# Design review of a nanobody against a RelE family toxin

The target was the RelE family toxin component of a toxin-antitoxin system.

Target sequence: MRIISQKKIKDFYGLPQYEQAKIPLQQWYYTIRNRDYRSFAQILVDFGDTVREKGLYVFSIGEGKYKVAASIYFDTGCVYVRFVGSASDWEALLDERDVKRTI

Starting nanobody, numbered sequentially along the chain: QVQLQESGGGLVQAGGSLRLSCTTSGFLSRRTRISWFRQAPGEEREFVGAITWKRGTTDYADSVEGRFTISRDNAKNTFYLQMNSLKTEDTAVYYCARLTLTISGRFTGTYDQVWGQGTQVTVSS

A model of the two together, with the target as the first chain:
């Protein structure tokens, strides 16, 4: 699938706090790039912990330490990366109900 | 323009104490984390500890747990690293870093990081 963009992923594991995220995020990136998923069920074969939250596909990476939240368009084969971060920061983002709705 | 400034480094004997300061001029939010890192010559940069802006939640590396304490003075935009029971292995340049998660849309977030210049800490035996 086409991933837009690898920059968000590189920017995250480029942070000294998250250097350990590099290998598991690269494995996620190249797995998604080298495959043609046509449904959520096919994603779950490779990424069994993936969930749908707030209209996004949320991948658990690095034994659940990291999250990648993406919009996925199976018809066009595109994956738009919306969030790359720690699992705790993802949960904090979800817990900020409506996130002021204007964010 | 300087956005973060460390101070308080110096020479101290093993078993002694030292307090570092980090003053920031940038915006602070509840999604802002001030971190301390250190780097000895020829070593990779090492995480020391962090504190969140609003809640004051702290986290420490195992090597400093129980000896180092991070605190803040929000009125002065200043964060402190109190270092007690210092060891020669604590000798390094200490950096503060401000990490902010900026939310730019529906569950879209970006990390922004700013570094200080560093301050030298030398622990003699």
């Amino acid at each position: 699938m086409r991933i837009i963009s690898q920059k968000k992923i590189k920017d995250f594991y480029g942070l000294p706090q998250y250097e350990q995220a590099k290998i598991p995020l690269q494995q996620w990136y190249y797995t998604i790039r080298n495959r043609d998923y046509r449904s959520f069920a096919q994603i779950l074969v490779d990424f069994g912990d993936t969930v749908r939250e707030k209209g996004l596909y949320v991948f658990s990476i690095g034994e659940g330490k990291y999250k990648v939240a993406a919009s996925i368009y199976f018809d066009t084969g595109c994956v738009y990366v919306r969030f790359v971060g720690s699992a705790s920061d993802w949960e904090a983002l979800l817990d900020e109900r409506d996130v002021k709705r204007t964010i | 323009q300087v956005q973060l400034q460390e101070s308080g480094g110096g020479l101290v004997q093993a078993g002694g104490s030292l307090r570092l300061s980090c003053t920031t001029s940038g915006f602070l939010s509840r999604r802002t984390r001030i971190s301390w890192f250190r780097q000895a010559p020829g070593e990779e940069r090492e995480f020391v500890g962090a504190i969140t802006w609003k809640r004051g939640t702290t986290d420490y590396a195992d090597s400093v747990e129980g000896r180092f304490t991070i605190s803040r003075d929000n009125a002065k935009n200043t964060f402190y690293l109190q270092m007690n029971s210092l060891k020669t292995e604590d000798t390094a340049v200490y950096y503060c870093a401000r990490l902010t998660l900026t939310i730019s849309g529906r569950f879209t977030g970006t990390y922004d990081q700013v570094w200080g210049q560093g301050t030298q800490v030398t622990v003699s035996s």

All structures and binding outcomes described here were predicted by computation rather than measured.

## The flanks of CDR3

Versus the starting design, which served as the first reference, the L99T mutant was predicted to be the weaker binder. Leu99, in the binder's CDR3, had rested against Leu15 and Gln17 in a loop of the target. The mutant could not be placed reliably on the target, so its contacts were unknown. Threonine is shorter and more polar than leucine and probably covered this patch less well.

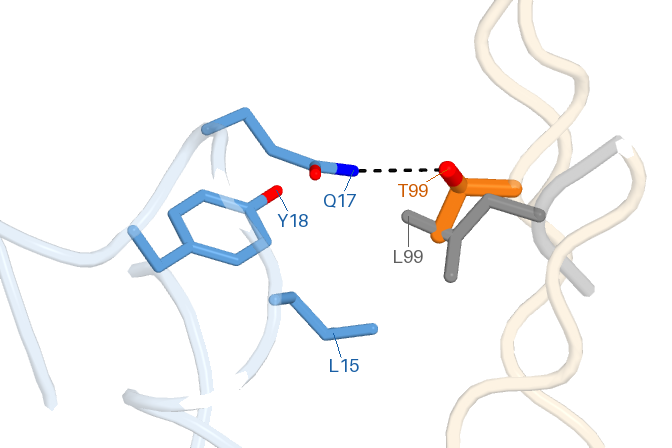
L99T beside target Leu15, Gln17 and Tyr18, with the old side chain in gray, the new one in orange and target residues in blue. The close-ups each come from a single predicted structure, whose polar contacts are dashed; the text goes by what most predictions agree on, which may be fewer bonds.

Swapping in Q113Y left the nanobody a far weaker binder in the prediction. Gln113, toward the other end of CDR3, had touched target Leu15 and formed a hydrogen bond with target Gln17. No dependable bound structure emerged with tyrosine. Its large, rigid ring may have been hard to accommodate beside the target loop.

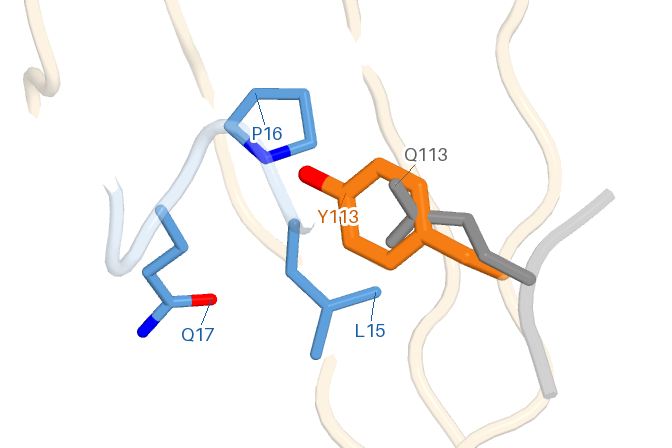
Q113Y with target Leu15, Pro16 and Gln17.

Owing to Q113I, the modelled complex weakened. The isoleucine side chain could not supply glutamine's hydrogen bond to target Gln17, and its branch close to the backbone may have made it an awkward fit against target Leu15. The mutant's position on the target was uncertain, so this comparison could not separate the effects of shape and polarity.

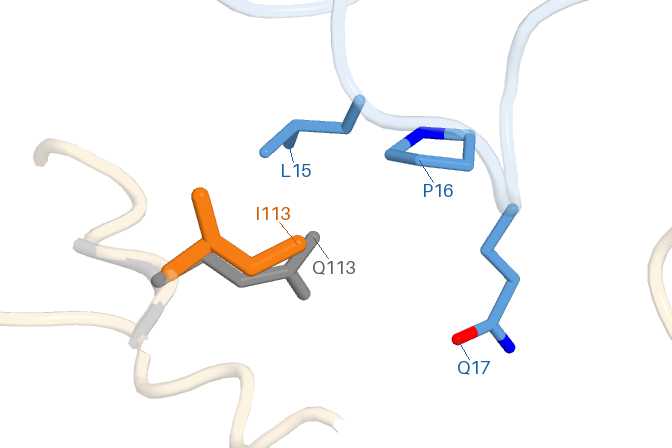
Q113I alongside target Leu15, Pro16 and Gln17.

The L99Y mutant showed greatly reduced predicted binding. It gave no trustworthy arrangement to compare with leucine's packing on target Leu15 and Gln17. Since a smaller polar residue and a larger aromatic one had both lost ground, the position appeared to suit a medium-sized aliphatic side chain, and Leu99 stayed.

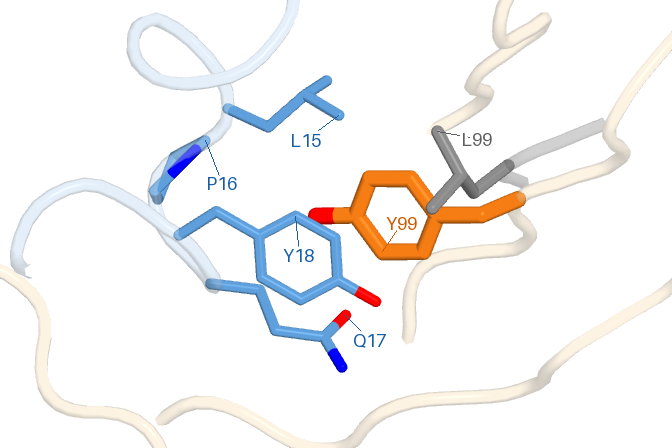
L99Y next to target Leu15, Pro16, Gln17 and Tyr18.

For the Y111R mutant, computed binding was far weaker than that of the reference. Tyr111 of CDR3 had joined separate stretches of the target, lying against Phe12, Leu15, Gly85 and Asp89 while hydrogen bonding to Asp89 and the backbone of Ser86. Arginine could in principle pair with that aspartate, but no convincing complex was obtained. A flexible, charged chain was probably a poor substitute for a flat ring tipped with a hydroxyl.

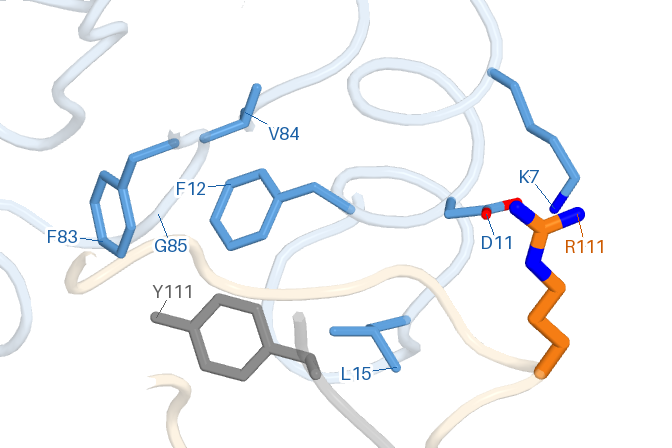
Y111R laid onto the reference pose, with target residues including Asp11, Phe12, Leu15 and Gly85.

The expectation for Y111G was that it weakened binding greatly. Glycine removed both the ring that had met target Phe12 and Leu15 and the hydroxyl available to target Ser86 and Asp89, and the binding geometry was left unresolved. Together, the two substitutions suggested that Tyr111 was an anchor, although neither distinguished its packing from its hydrogen bonding. The starting design remained the reference.

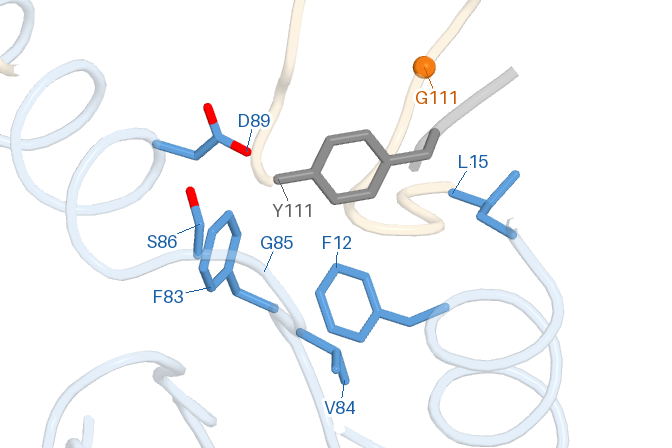
Y111G among target residues including Phe12, Leu15, Gly85, Ser86 and Asp89.

## The target helix around Leu93

Against the reference, the R31Y mutant was predicted to be the stronger binder. Arg31 in CDR1 had formed a salt bridge with target Glu96. Tyrosine kept a polar link to Glu96 through a hydrogen bond and also packed against it and against Ala92 and Leu93 in the adjoining target helix. Elsewhere, the backbone of binder Arg106 gained a hydrogen bond to target Arg97. Covering nonpolar helix surface while still engaging the glutamate plausibly outweighed the lost charge pair. R31Y was carried forward into the new reference.

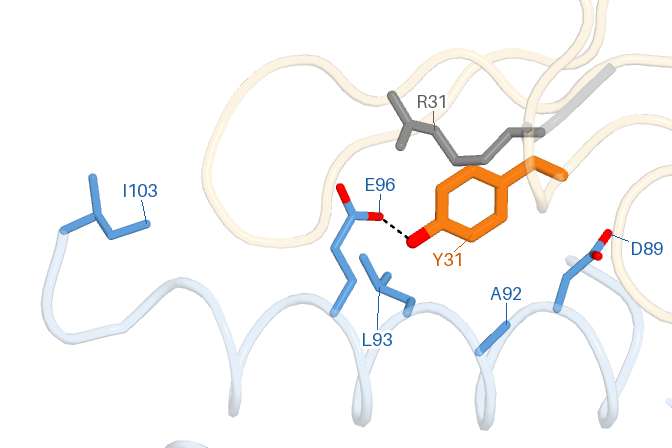
R31Y with target residues including Ala92, Leu93 and Glu96.

Introducing I103W made the nanobody a weaker binder in the model. The binder's Ile103, in CDR3, had leaned on target Leu93. Tryptophan retained that contact and reached target Arg97, while binder Tyr31 gained a hydrogen bond to the backbone of target Ala92. These added contacts did not explain the decline, a reminder that touching more of the target need not help. Isoleucine was retained.

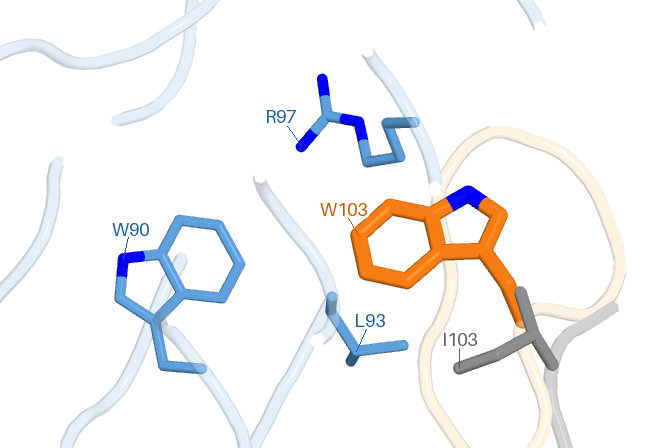
Binder mutation I103W near target Trp90, Leu93 and Arg97.

## The target loop around Gln17

With Q113L, the complex was predicted to hold together about as well as before. In this reference, binder Gln113 had hydrogen bonded to target Gln17, whereas leucine lay against target Leu15 and Pro16. Nonpolar packing apparently made up for the missing bond. Leucine branches farther from the backbone than isoleucine and is smaller than tyrosine, which might explain why it was tolerated, though those mutants had been made before R31Y. The reference kept Gln113.

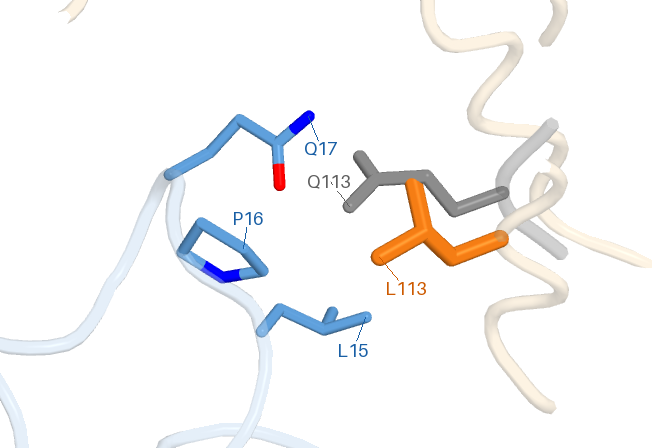
Q113L beside target Leu15, Pro16 and Gln17.

The S35I mutant showed essentially unchanged binding in the prediction. Ser35 of CDR1 had only grazed target Gln17, and isoleucine made fuller contact with it. However, binder Leu99 lost its packing on target Leu15, and the backbone of binder Arg106 lost its hydrogen bond to target Arg97. The gain and the losses may have cancelled, and the mutation was set aside.

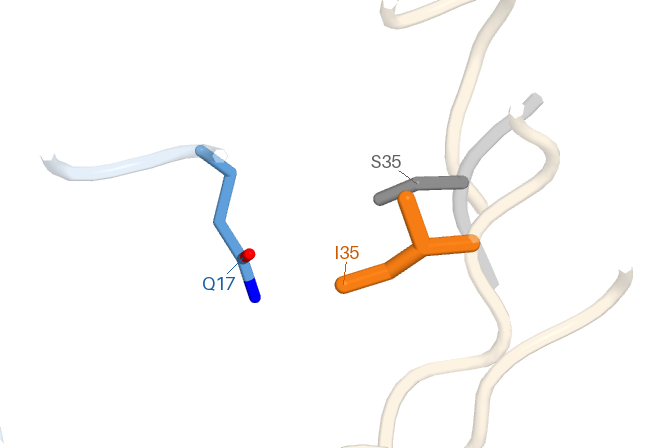
S35I and target Gln17.

## CDR1 and the target's acidic residues

In the case of R33Q, modelled binding was stronger than that of the reference. Arg33 in CDR1 had made a hydrogen bond to target Tyr18 and a salt bridge with target Asp89. Glutamine kept the bond to Tyr18 and gave up the salt bridge, while binder Arg30 gained one with target Asp95. The contacts alone left the cause unclear. Possibly a compact, neutral amide served Tyr18 without the cost of confining a long, charged side chain beside Asp89. R33Q was adopted, making R31Y+R33Q the reference.

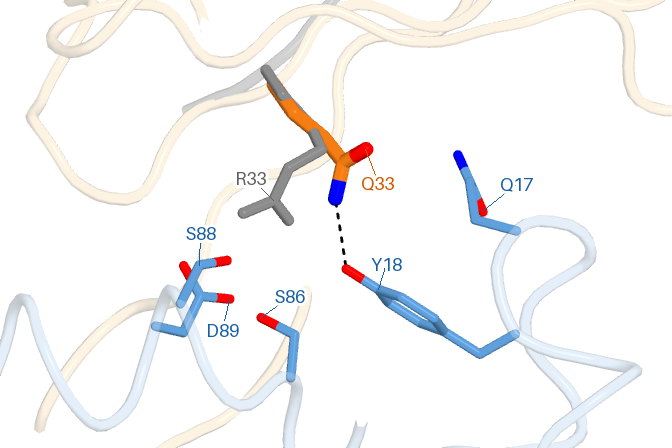
R33Q with target Gln17, Tyr18, Ser86, Ser88 and Asp89.

R30N was expected to leave binding about the same. Arg30 of CDR1 had touched target Ala92 and paired with target Asp95, while asparagine found no lasting partner on the target. The salt bridge therefore seemed to contribute little, as is common when water competes for charged groups, and it was unlikely to be the main reason for the benefit of R33Q. Arg30 was left in place.

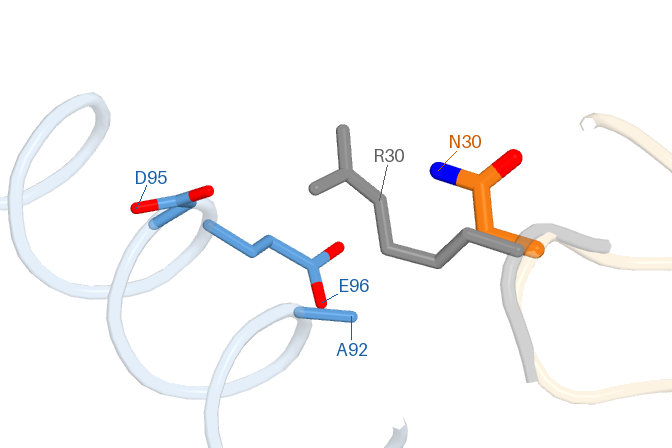
R30N near target Ala92, Asp95 and Glu96.

Compared with the reference, the Y31H mutant was computed to be the weaker binder. Histidine preserved tyrosine's packing on target Ala92 and Glu96, as well as the hydrogen bond to Glu96, but its smaller ring no longer reached target Leu93. This supported the inference that Tyr31 owed much of its advantage to covering Leu93, which arginine had not done either. Tyr31 stayed.

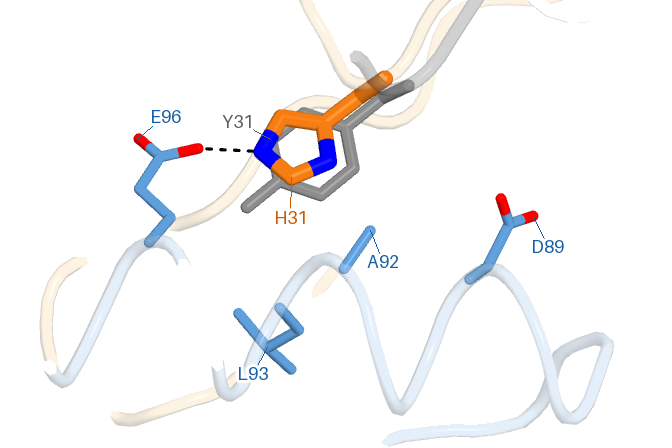
Y31H alongside target Asp89, Ala92, Leu93 and Glu96.

## CDR3 near target Leu56

Substituting F107V left the nanobody an about equally good binder, according to the prediction. Phe107 in CDR3 had contacted target Lys54, Leu56, Trp90 and Leu93. Valine held on to Leu56 and Leu93, let go of the others and picked up target Arg82. A smaller hydrophobic side chain thus seemed sufficient here, but it offered no clear gain and was not adopted.

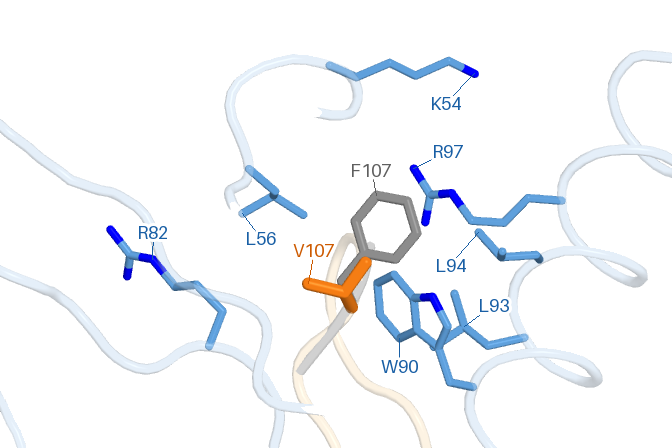
F107V among target residues including Lys54, Leu56, Arg82, Trp90 and Leu93.

## CDR1 near target Gln17 and Tyr18

As a result of Q33Y, the predicted complex weakened. Binder Gln33 had hydrogen bonded to target Tyr18, whereas tyrosine packed against target Asp89 and bonded to it instead. The salt bridge between binder Arg30 and target Asp95 also disappeared, though R30N had suggested that this mattered little. Both arginine and tyrosine had engaged Asp89 and fared worse than glutamine, so the position appeared to prefer a smaller polar residue directed at Tyr18.

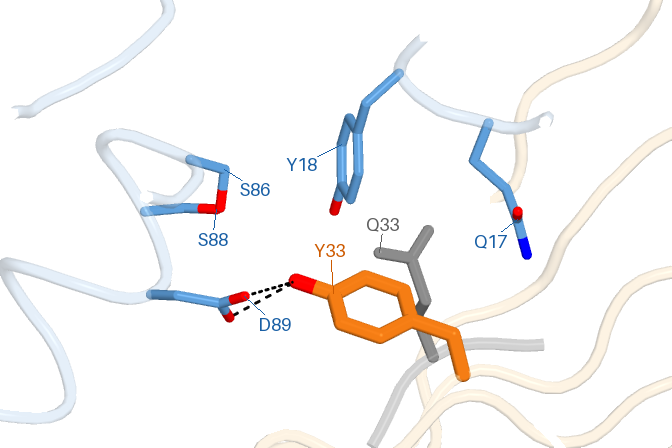
Q33Y with target Gln17, Tyr18, Ser86, Ser88 and Asp89.

The S35T mutant showed little change in computed binding. Where binder Ser35 had scarcely met target Gln17, threonine both packed against it and formed a hydrogen bond. As with isoleucine, closer contact brought no evident benefit, perhaps because the new bond merely replaced one with water. The reference remained R31Y+R33Q.

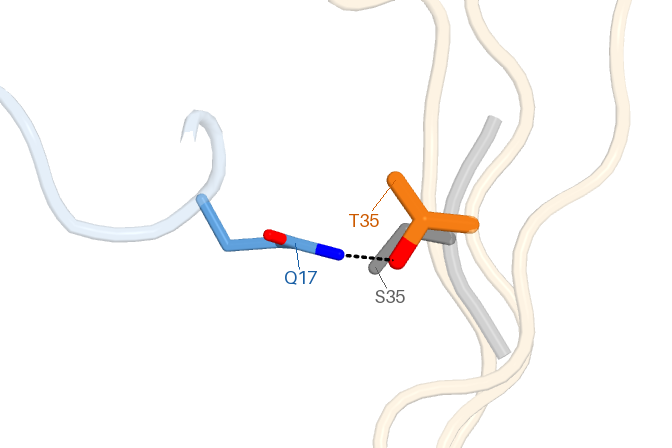
S35T beside target Gln17.

## CDR3 and the target strand at Phe83

For G109I, predicted binding was on par with that of the reference. Gly109 in CDR3 had made a backbone hydrogen bond to target Lys8. Isoleucine instead rested on target Phe83, and the nanobody shifted on the target. Binder Arg45 came against target Pro16, and binder Trp53 against target Ser88 and Ala92. In exchange, binder Arg30, Tyr31 and Gln33 lost their respective interactions with target Asp95, Leu93 and Tyr18. The new packing seemed to be offset by these CDR1 losses, and the mutation was not kept.

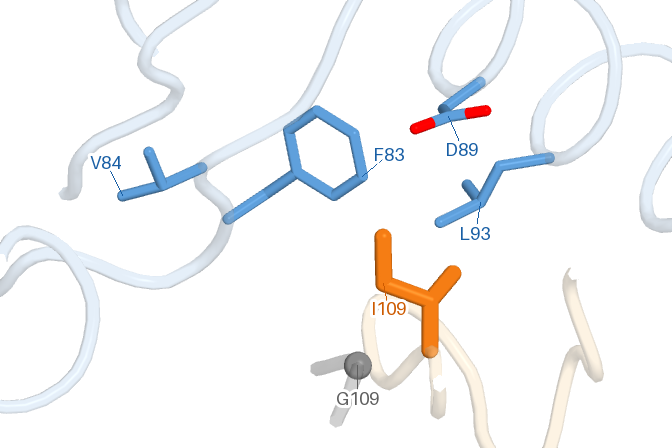
G109I near target Phe83, Val84, Asp89 and Leu93.

The prediction for G109F was that it strengthened binding. In place of glycine's backbone hydrogen bond to target Lys8, phenylalanine nestled among the target's Phe83, Leu93 and Ile103. Nearby CDR3 residues also engaged the target's C-terminal segment: binder Ile103 met target Thr102, and binder Arg106 packed against target Arg101 with a hydrogen bond between their backbones.

Some interactions were lost, namely those of binder Arg30, Leu101 and Tyr111 with target Asp95, Phe83 and Gly85, respectively. The ring probably more than compensated by spanning a hydrophobic patch of which isoleucine had reached only Phe83, and it did so without costing binder Tyr31 and Gln33 their contacts. G109F was carried forward.

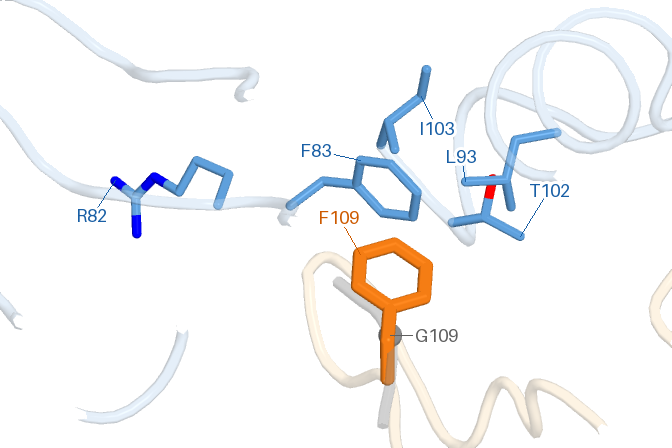
G109F with target Arg82, Phe83, Leu93, Thr102 and Ile103.

## The interface as a whole

The best design was R31Y+R33Q+G109F, which was predicted to bind far better than the starting nanobody and had a confidently modelled interface.

Final sequence: QVQLQESGGGLVQAGGSLRLSCTTSGFLSRYTQISWFRQAPGEEREFVGAITWKRGTTDYADSVEGRFTISRDNAKNTFYLQMNSLKTEDTAVYYCARLTLTISGRFTFTYDQVWGQGTQVTVSS

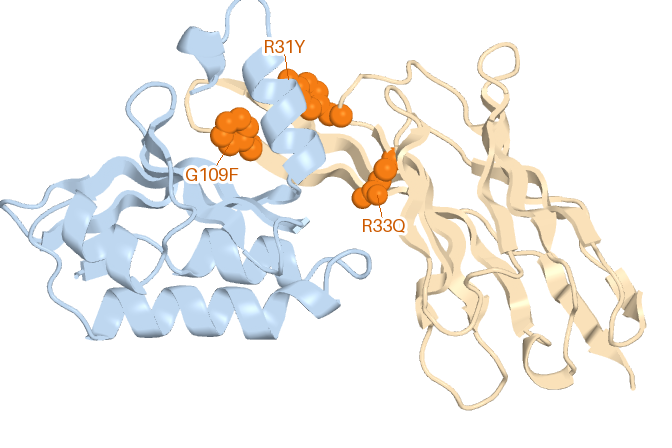
The whole final complex, with the target in pale blue, the binder in pale orange and the side chains of R31Y+R33Q+G109F as orange spheres.

The predictions favored a binder that covered two largely nonpolar areas of the target. On the stretch from target Phe12 to Tyr18, they called for a medium-sized aliphatic residue at binder position 99 and for tyrosine at 111, which also hydrogen bonded to target Asp89. Binder position 33 did best with a neutral amide bonded to target Tyr18, and position 113 accepted glutamine or leucine. The framework residues Phe37 and Trp115 lay against target Pro16 but were never varied.

Around target Phe83 and Leu93, the predictions favored aromatic rings with enough reach: tyrosine at binder position 31, covering the helix while bonding to target Glu96, and phenylalanine at 109, bridging the strand, helix and C-terminus. Binder position 103 did better with isoleucine than tryptophan, while 107 accepted phenylalanine or valine when tested before G109F. The mutations at binder positions 30 and 35 made little difference.

The changes to avoid, by these predictions, were replacing binder Tyr111, putting threonine or tyrosine at 99, using tyrosine or isoleucine at 113, shrinking the ring at 31, and adding bulk at 33 or 103. Salt bridges from CDR1 to the target's acidic residues appeared dispensable, and the modelled complexes favored well-fitted hydrophobic packing supported by hydrogen bonds from uncharged side chains.